The surface this binder covers is mostly the side of a helix, where threonine, isoleucine and alanine offer a largely nonpolar patch, bordered by aromatic rings and a few polar side chains. It belongs to our target, a DUF7768 domain-containing protein.

Here is the target sequence: MKPVIIESPFKASSKYSEEAHVEYAQRCMHDALLRGEAPYASHLLYTQPNVLDDSVPEERKLGIEAGFAWKHQAGVLTVFYTDCGWSQGMRMAHTYCIANNLPYEIRSLHA

And here is the starting design, a minibinder of 67 residues: QKRRPFTKEEFREKARQALSVLDGDESEESKAAFDERLDRIYKRLPKVGAFEQMVDFWTFYEEEKNQ

Backbone model:
């Protein structure tokens, strides 16, 4: 089973609430599981109570850096789900993959 | 793992790749003018690492776009 890192929006935007983005990320993980992949979505885990406080700048930075570390795992693929567009966090993760020559794929649930 | 800073030609390629995910308006600027803009940004980039250069690229690109 191939490990994949899910990239999708988290913070509310003008078009979608945080709750809508969480539900979307859950649907993306479901799609990956049906493909036979082992999905990991750090933006659903690190934002759980008592893990990291995203409103504290240093803790947000720590969560982002921890998420980046997973992208270096051998055999892992980063997967961008773009049905809600590209958030700033998604653009930064994409930039990270480009700068470090890490494999990635762009997907849509509306295939 | 920290990758060495980009050369100018590497930066041009990576910047174009990073920008490909935006709903950008590429019709208003020629490719030659765009490359010259990337060259101006490249001269301002820190010489610390590839990812750090791309972080600053986004900052400088948005500055020029808002002029």
């Amino acid at each position: 089973m191939k490990p994949v890192i899910i990239e999708s929006p988290f913070k509310a935007s003008s078009k979608y609430s945080e709750e809508a983005h969480v539900e979307y990320a859950q649907r993306c993980m479901h799609d990956a599981l049906l493909r036979g992949e082992a999905p990991y979505a750090s933006h659903l885990l690190y934002t759980q109570p008592n893990v990291l406080d995203d409103s504290v700048p240093e803790e947000r930075k720590l969560g982002i850096e921890a998420g980046f570390a997973w992208k270096h795992q051998a055999g892992v693929l980063t997967v961008f789900y773009t049905d809600c567009g590209w958030s700033q966090g998604m653009r930064m993760a994409h930039t990270y993959c480009i700068a470090n020559n890490l494999p990635y794929e762009i997907r849509s649930l509306h295939a | 793992q920290k990758r060495r800073p980009f050369t100018k030609e590497e930066f041009r390629e990576k910047a174009r790749q990073a920008l490909s995910v935006l709903d950008g308006d590429e019709s208003e600027e020629s490719k030659a003018a765009f490359d010259e803009r990337l060259d101006r940004i490249y001269k301002r980039l820190p010489k610390v690492g590839a990812f750090e250069q791309m972080v600053d690229f986004w900052t400088f690109y948005e500055e020029e776009k808002n002029q």

The structures are all modeled, so every effect on binding is a prediction rather than a measurement.

From the binder's first helix, Lys14 and Gln17 lie against target Ile98, while Val21 meets target Trp86 and His94. From its third helix, Phe51 nestles among target Phe68, Met92, Thr95, Tyr96 and Ala99, and Met54 and Trp58 reach target Thr95. Each mutant is made from the best binder so far, which we call the parent.

We begin with phenylalanine 6 to aspartate, valine 21 to isoleucine and phenylalanine 51 to proline. This mutant is predicted to bind far more weakly, and it has no reliable placement on the target. Proline removes the well-surrounded ring of binder Phe51, a plausible cause, although the binder residues meeting target Ala99 and Trp86 from positions 6 and 21 change too.

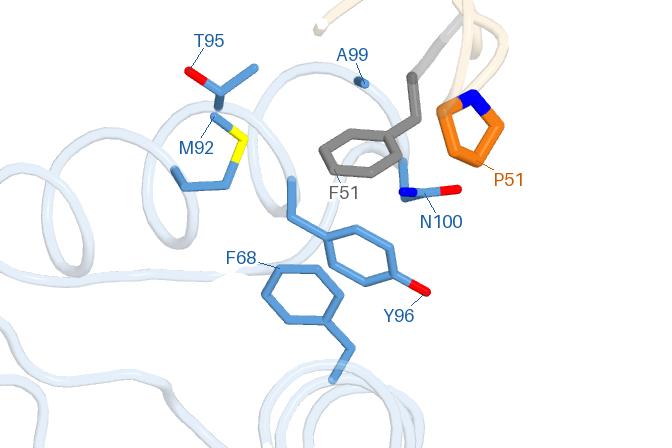
Phenylalanine 51 to proline is overlaid on the parent's pose, with the old side chain gray, the new one orange, and target Phe68, Met92, Thr95, Tyr96 and Ala99 blue. Dashes in these pictures mark polar contacts in a single prediction; only those that persist from model to model count as bonds in the text.

With phenylalanine 34 to leucine, predicted binding is stronger. Neither side chain, in the binder's second helix, keeps contact with the target, but binder Lys14 gains a hydrogen bond to the backbone of target Ile98. Perhaps leucine adjusts how the binder's helices settle together. This mutant becomes the parent.

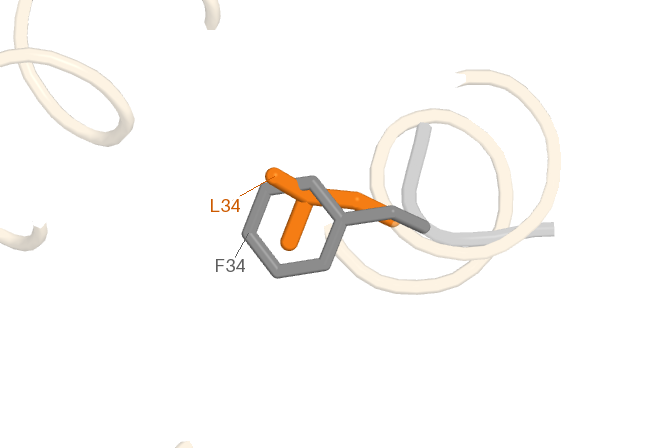
Phenylalanine 34 to leucine is shown, with no target residue near enough to draw.

Next come glutamine 17 to leucine, valine 21 to leucine and tryptophan 58 to glutamine, and predicted binding is much weaker. In the parent, Gln17 hydrogen-bonds to target Tyr104, Val21 rests against target Trp86, Arg91 and His94, and Trp58 bonds to target Thr95. Leucine's side chain cannot hydrogen-bond and glutamine lacks tryptophan's broad ring, but no dependable complex emerges to show which loss matters.

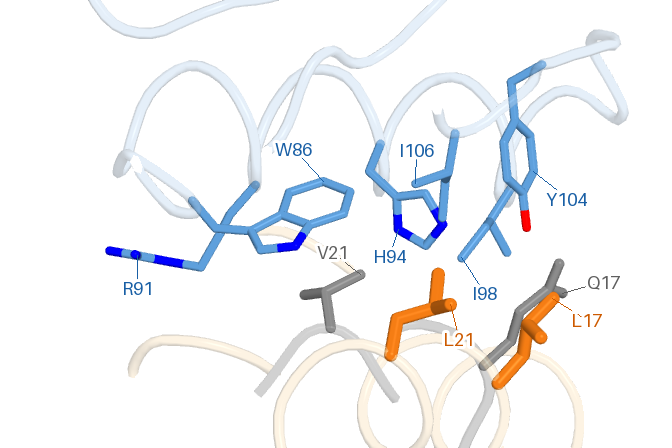
Valine 21 to leucine and glutamine 17 to leucine appear beside target Trp86, Arg91, His94, Ile98 and Tyr104.

A mutant combining glutamine 1 to leucine, glutamine 17 to tyrosine, alanine 50 to tyrosine and phenylalanine 51 to valine is predicted to bind much more weakly. Its position on the target is uncertain. Valine probably cannot fill the space of binder Phe51, and leucine cannot keep the hydrogen bond from binder Gln1 to target His72.

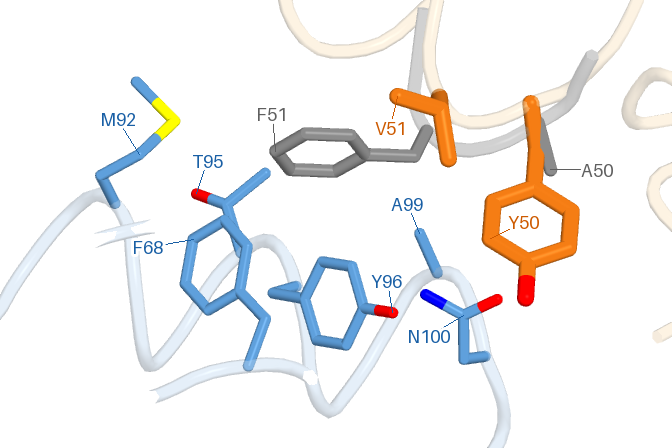
Phenylalanine 51 to valine and alanine 50 to tyrosine are laid onto the parent's pose, near target Phe68, Tyr96, Ala99 and Asn100.

Alanine 50 to methionine, by itself, makes predicted binding far weaker. Binder Ala50, in the third helix, only grazes target Ala99, yet the mutant finds no convincing fit. There may be too little room here for a long side chain.

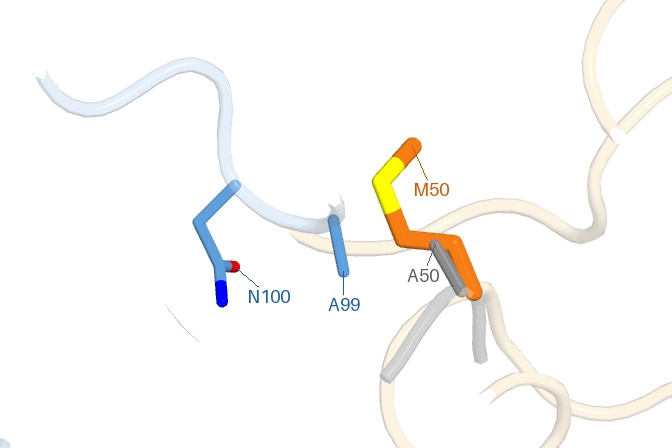
Alanine 50 to methionine is overlaid on the parent's pose, beside target Ala99 and Asn100.

Now take glutamine 1 to valine, lysine 14 to histidine, alanine 18 to serine and phenylalanine 51 to aspartate. Predicted binding is much weaker, with no trustworthy pose. Aspartate would put a charge in the nonpolar surroundings of binder Phe51, and histidine may fall short of the hydrogen bonds that binder Lys14 makes to target Ile98 and Asn101. Any of the four substitutions could contribute.

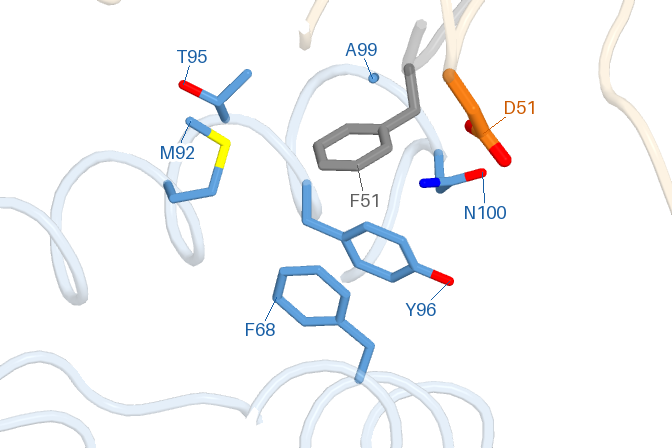
Phenylalanine 51 to aspartate is placed in the parent's pose, among target Phe68, Met92, Thr95, Tyr96 and Ala99.

The mutant with lysine 2 to asparagine, glutamate 36 to lysine and lysine 47 to proline is predicted to bind more tightly. None of the old side chains holds on to the target, and of the new ones only Asn2 brushes it, at target Asn100. Proline may stiffen the binder's loop, but the contacts do not explain the gain. All three substitutions pass into the new parent.

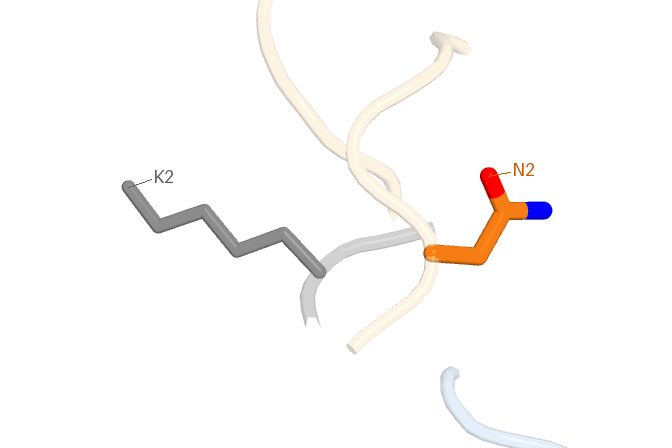
Lysine 2 to asparagine is shown, with no target residue within drawing distance.

Changing methionine 54 to leucine leaves predicted binding far weaker. Binder Met54 leans on target Thr95, and with leucine the complex cannot be modeled with confidence. Both residues are hydrophobic, so the branched shape may fit poorly among this parent's side chains, though the contacts leave the reason open.

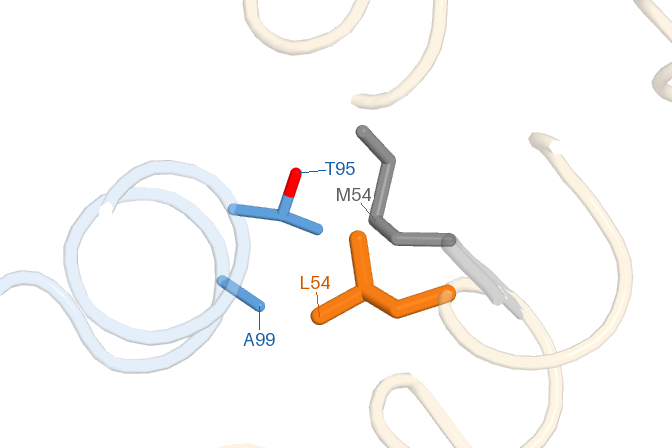
Methionine 54 to leucine is overlaid on the parent's pose, next to target Thr95 and Ala99.

For glutamine 1 to lysine, glutamine 17 to methionine, alanine 18 to glutamate and valine 21 to methionine, the prediction is much weaker binding, without a settled pose. Binder Ala18 lightly touches target His94, Thr95 and Ile98, and binder Val21 sits against target Trp86, Arg91 and His94. Longer side chains at both places could push the first helix away.

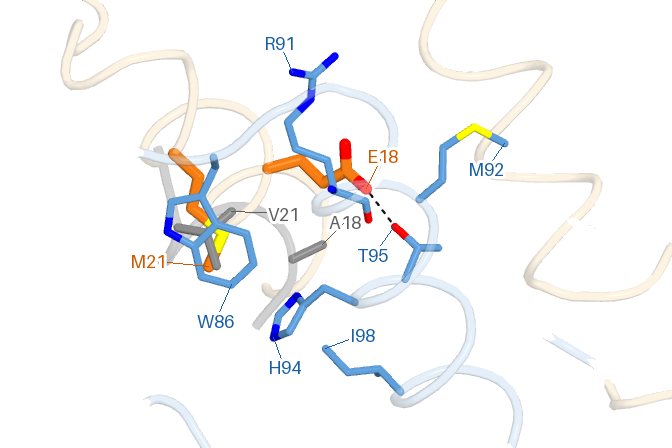
Valine 21 to methionine and alanine 18 to glutamate appear with target Trp86, Arg91, His94, Thr95 and Ile98.

Alanine 18 to aspartate, alone, gives a mutant predicted to bind far more weakly. No reliable arrangement replaces alanine's light contact with target His94, Thr95 and Ile98. The likely lesson is that a slight contact can mark a tight space, where a carboxylate would be crowded and stripped of water.

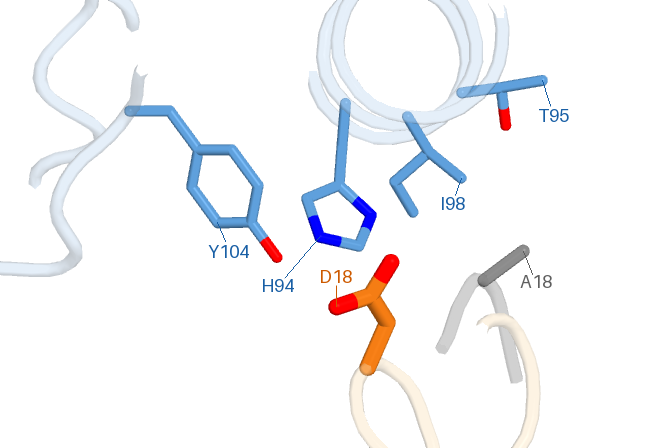
Alanine 18 to aspartate is laid onto the parent's pose, facing target His94, Thr95, Ile98 and Tyr104.

When asparagine 2 to lysine, valine 21 to isoleucine, phenylalanine 51 to glutamine and phenylalanine 60 to leucine come together, predicted binding is much weaker. The binder has no well-defined position. A polar amide seems a poor replacement for the ring between target Phe68 and Tyr96, although its effect cannot be separated from the rest.

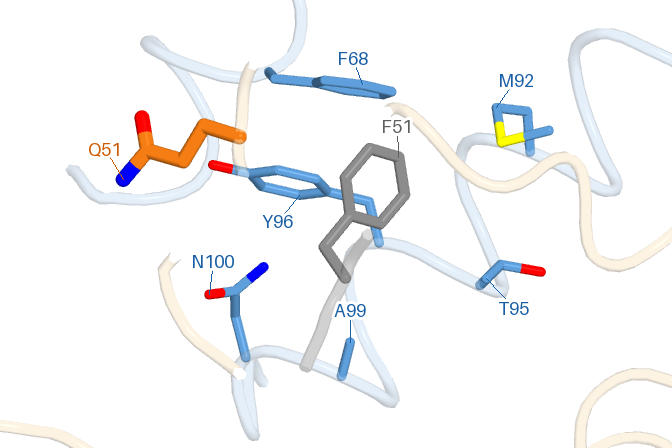
Phenylalanine 51 to glutamine is set in the parent's pose, with target Phe68, Met92, Thr95, Tyr96 and Ala99.

Consider glutamine 1 to leucine, lysine 14 to isoleucine, leucine 22 to aspartate and methionine 54 to asparagine. This mutant is predicted to bind far more weakly and yields no credible complex. The first two substitutions remove side chains that hydrogen-bond to target His72, Ile98 and Asn101. The other two put polar groups where hydrophobic ones meet target Arg91 and Thr95. Either kind of mismatch could be costly.

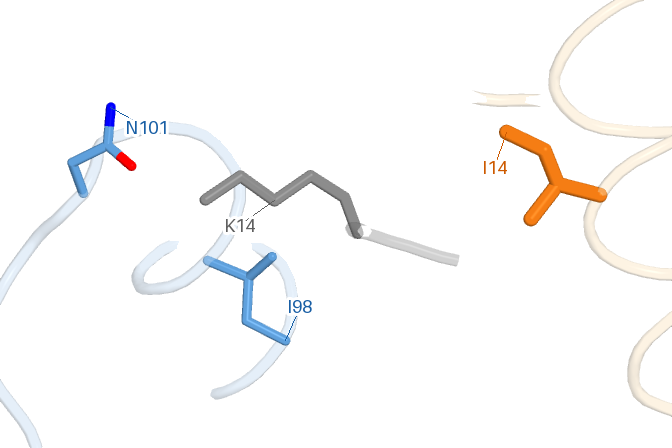
Lysine 14 to isoleucine is overlaid on the parent's pose, beside target Ile98 and Asn101.

With glutamine 17 to glutamate, alanine 50 to proline, methionine 54 to leucine and lysine 65 to methionine, predicted binding is stronger. In this parent Gln17 only rests on target Ile98, whereas Glu17 also lies against target Tyr104 and hydrogen-bonds to it, a natural pairing of carboxylate and hydroxyl. Binder Pro50 makes fuller contact with target Ala99, and binder Leu54 extends from target Thr95 to Ile98 and Ala99. Binder position 65 stays clear of the interface, and binder Gln1 loses its packing against target His72.

Notice that leucine 54, so unfavorable alone, is accommodated here. Its fit may depend on a neighbor such as Pro50, but no single substitution can claim the gain. All four are carried forward.

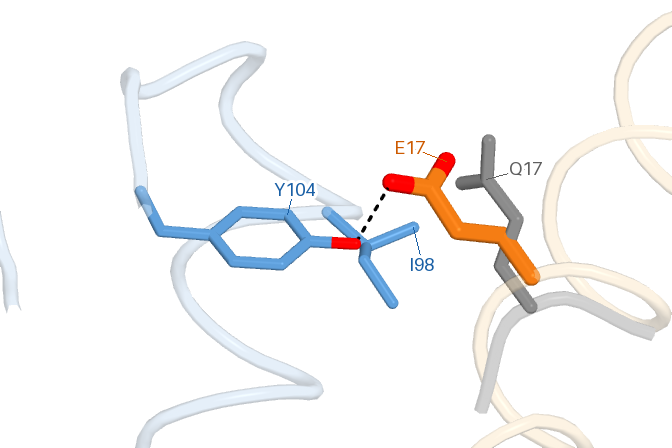
Glutamine 17 to glutamate is shown with target Ile98 and Tyr104.

From this parent, phenylalanine 51 to leucine, leucine 54 to tyrosine, valine 55 to isoleucine and glutamate 62 to lysine make predicted binding much weaker, and the pose becomes uncertain. Binder Glu62 forms a salt bridge with target Arg91, which lysine would be expected to repel. The mutant also loses the ring at position 51 and adds bulk at two positions facing target Thr95.

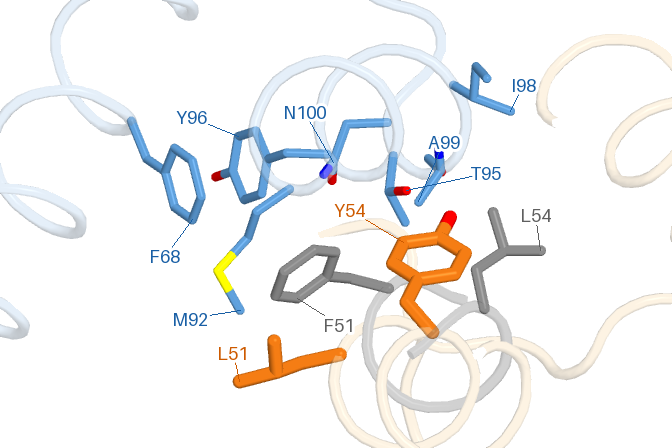
Phenylalanine 51 to leucine and leucine 54 to tyrosine are laid onto the parent's pose, near target Phe68, Met92, Thr95, Tyr96, Ile98 and Ala99.

The mutant carrying valine 21 to isoleucine, leucine 34 to phenylalanine, phenylalanine 51 to isoleucine and leucine 54 to alanine is predicted to bind more weakly. Binder Ile51 keeps target Phe68 and Tyr96 and picks up target Glu65, but loses Met92, Thr95 and Ala99. Binder Ala54 and Pro50 also leave target Ala99 for Tyr96, while binder Ile21 loses target His94 and binder Glu17 no longer lies against target Tyr104. The interface seems to slide, and closer contacts from binder Phe6 and Ala18 apparently do not compensate.

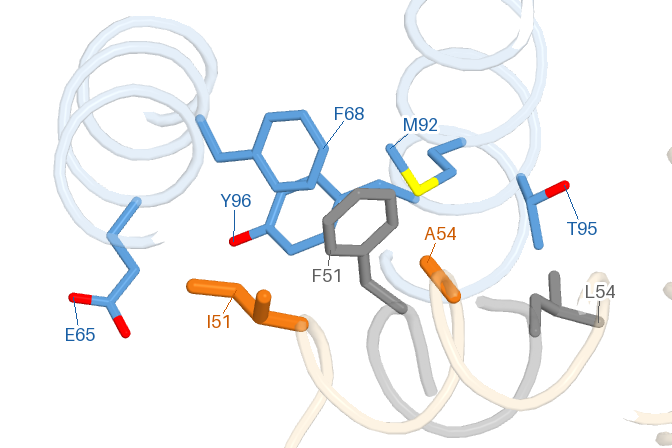
Phenylalanine 51 to isoleucine and leucine 54 to alanine appear with the parent laid onto the new pose, beside target Glu65, Phe68, Met92, Thr95 and Tyr96.

Aspartate 56 to isoleucine leaves predicted binding essentially unchanged. Although this position is in the binder's third helix, neither side chain makes lasting contact with the target, which probably explains the tolerance. The parent stays.

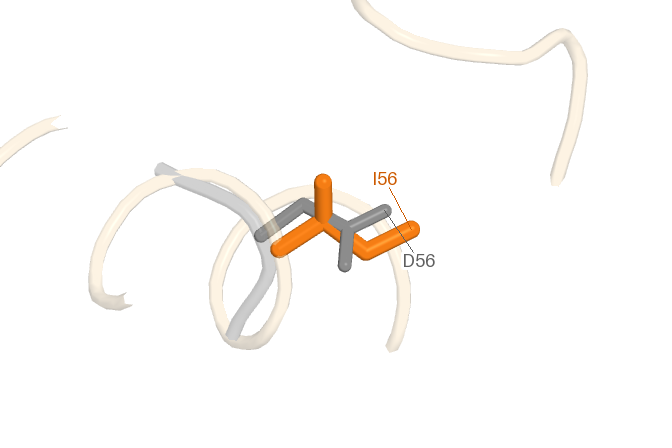
Aspartate 56 to isoleucine is shown, with no target residue close enough to include.

After glutamate 13 to serine, predicted binding is about the same. This first-helix position adjoins binder Lys14 but does not engage the target before or after, and the substitution is not kept.

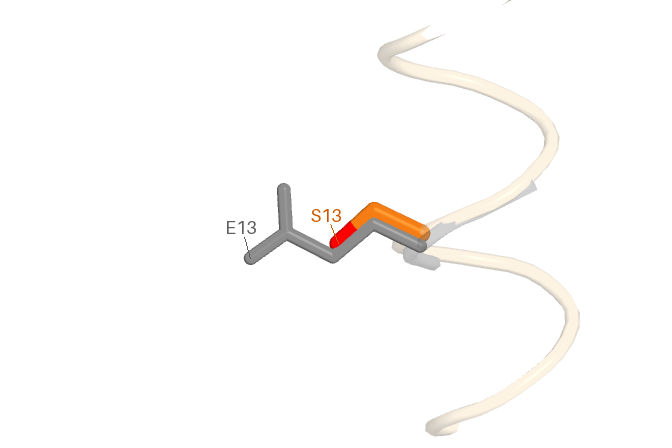
Glutamate 13 to serine appears without target residues, since none is near enough.

With phenylalanine 6 to aspartate alone, the binder is predicted to bind far more weakly. Its loop residue Phe6 just skims target Ala99, whereas Asp6 has no persistent contact and the binder adopts a different pose. So small a contact hardly explains so large an effect, and the ring may instead help hold the binder in shape.

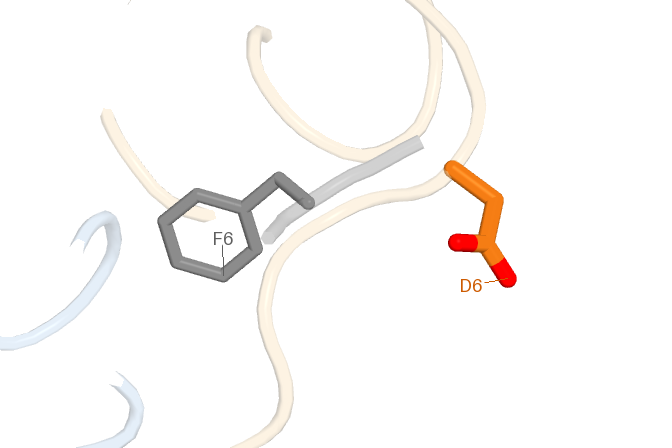
Phenylalanine 6 to aspartate is shown with the parent laid onto the new pose and no target residue in drawing range.

Combine proline 50 to phenylalanine, phenylalanine 51 to glutamate, leucine 54 to glutamine and tryptophan 58 to threonine, and predicted binding is much weaker, with no dependable pose. The parent uses these residues to cover target Thr95, Ala99 and their neighbors. Crowding at binder position 50, polar groups at 51 and 54, and a shorter reach at 58 could each play a part.

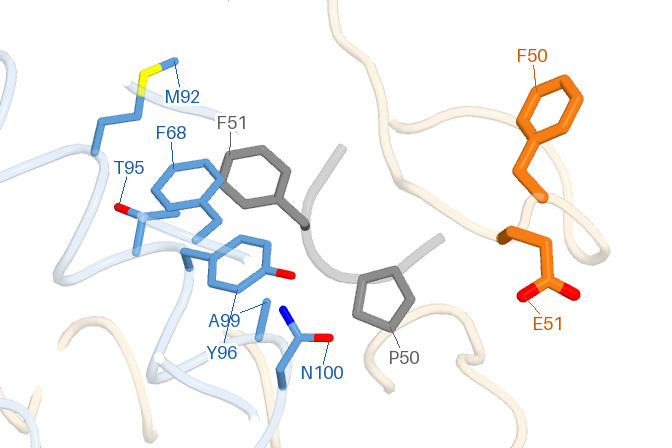
Phenylalanine 51 to glutamate and proline 50 to phenylalanine are overlaid on the parent's pose, with target Phe68, Met92, Thr95, Tyr96, Ala99 and Asn100.

The best design overall therefore differs from the start by carrying Asn2, Glu17, Leu34, Lys36, Pro47, Pro50, Leu54 and Met65. It is predicted to bind far more tightly than the starting design, through a confidently modeled interface.

Here is its sequence: QNRRPFTKEEFREKAREALSVLDGDESEESKAALDKRLDRIYKRLPPVGPFEQLVDFWTFYEEEMNQ

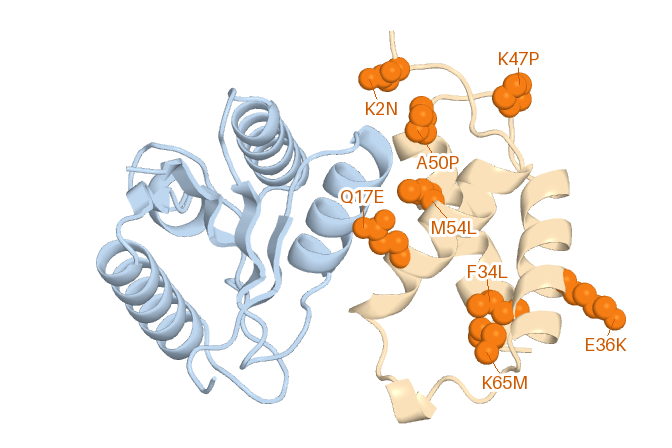
The whole final complex has the target in pale blue and the binder in pale orange, with side chains that differ from the start as orange spheres.

So what does this target want from a binder? The predictions favor a hydrophobic center on the binder's third helix: phenylalanine at 51 among target Phe68, Met92 and Tyr96, and a compact proline at 50 together with leucine at 54 over target Ala99. On the first helix they favor a small alanine at 18 and valine at 21 beside target Trp86 and His94. Around these sit polar partners, with binder Lys14 bonding to target Asn101 and the Ile98 backbone, binder Glu17 to target Tyr104, binder Trp58 to target Thr95, and binder Glu62 to target Arg91. Most of these positions change only in groups, so their individual roles remain inferences.

The predictions argue against a long side chain at binder position 50, an acid at 18 or 6, and giving up the ring at 51. They tolerate the substitutions at 13 and 56, yet prefer leucine at 34, which also lies away from the target. And they favor leucine at 54 only in combination, so judge each side chain together with its neighbors.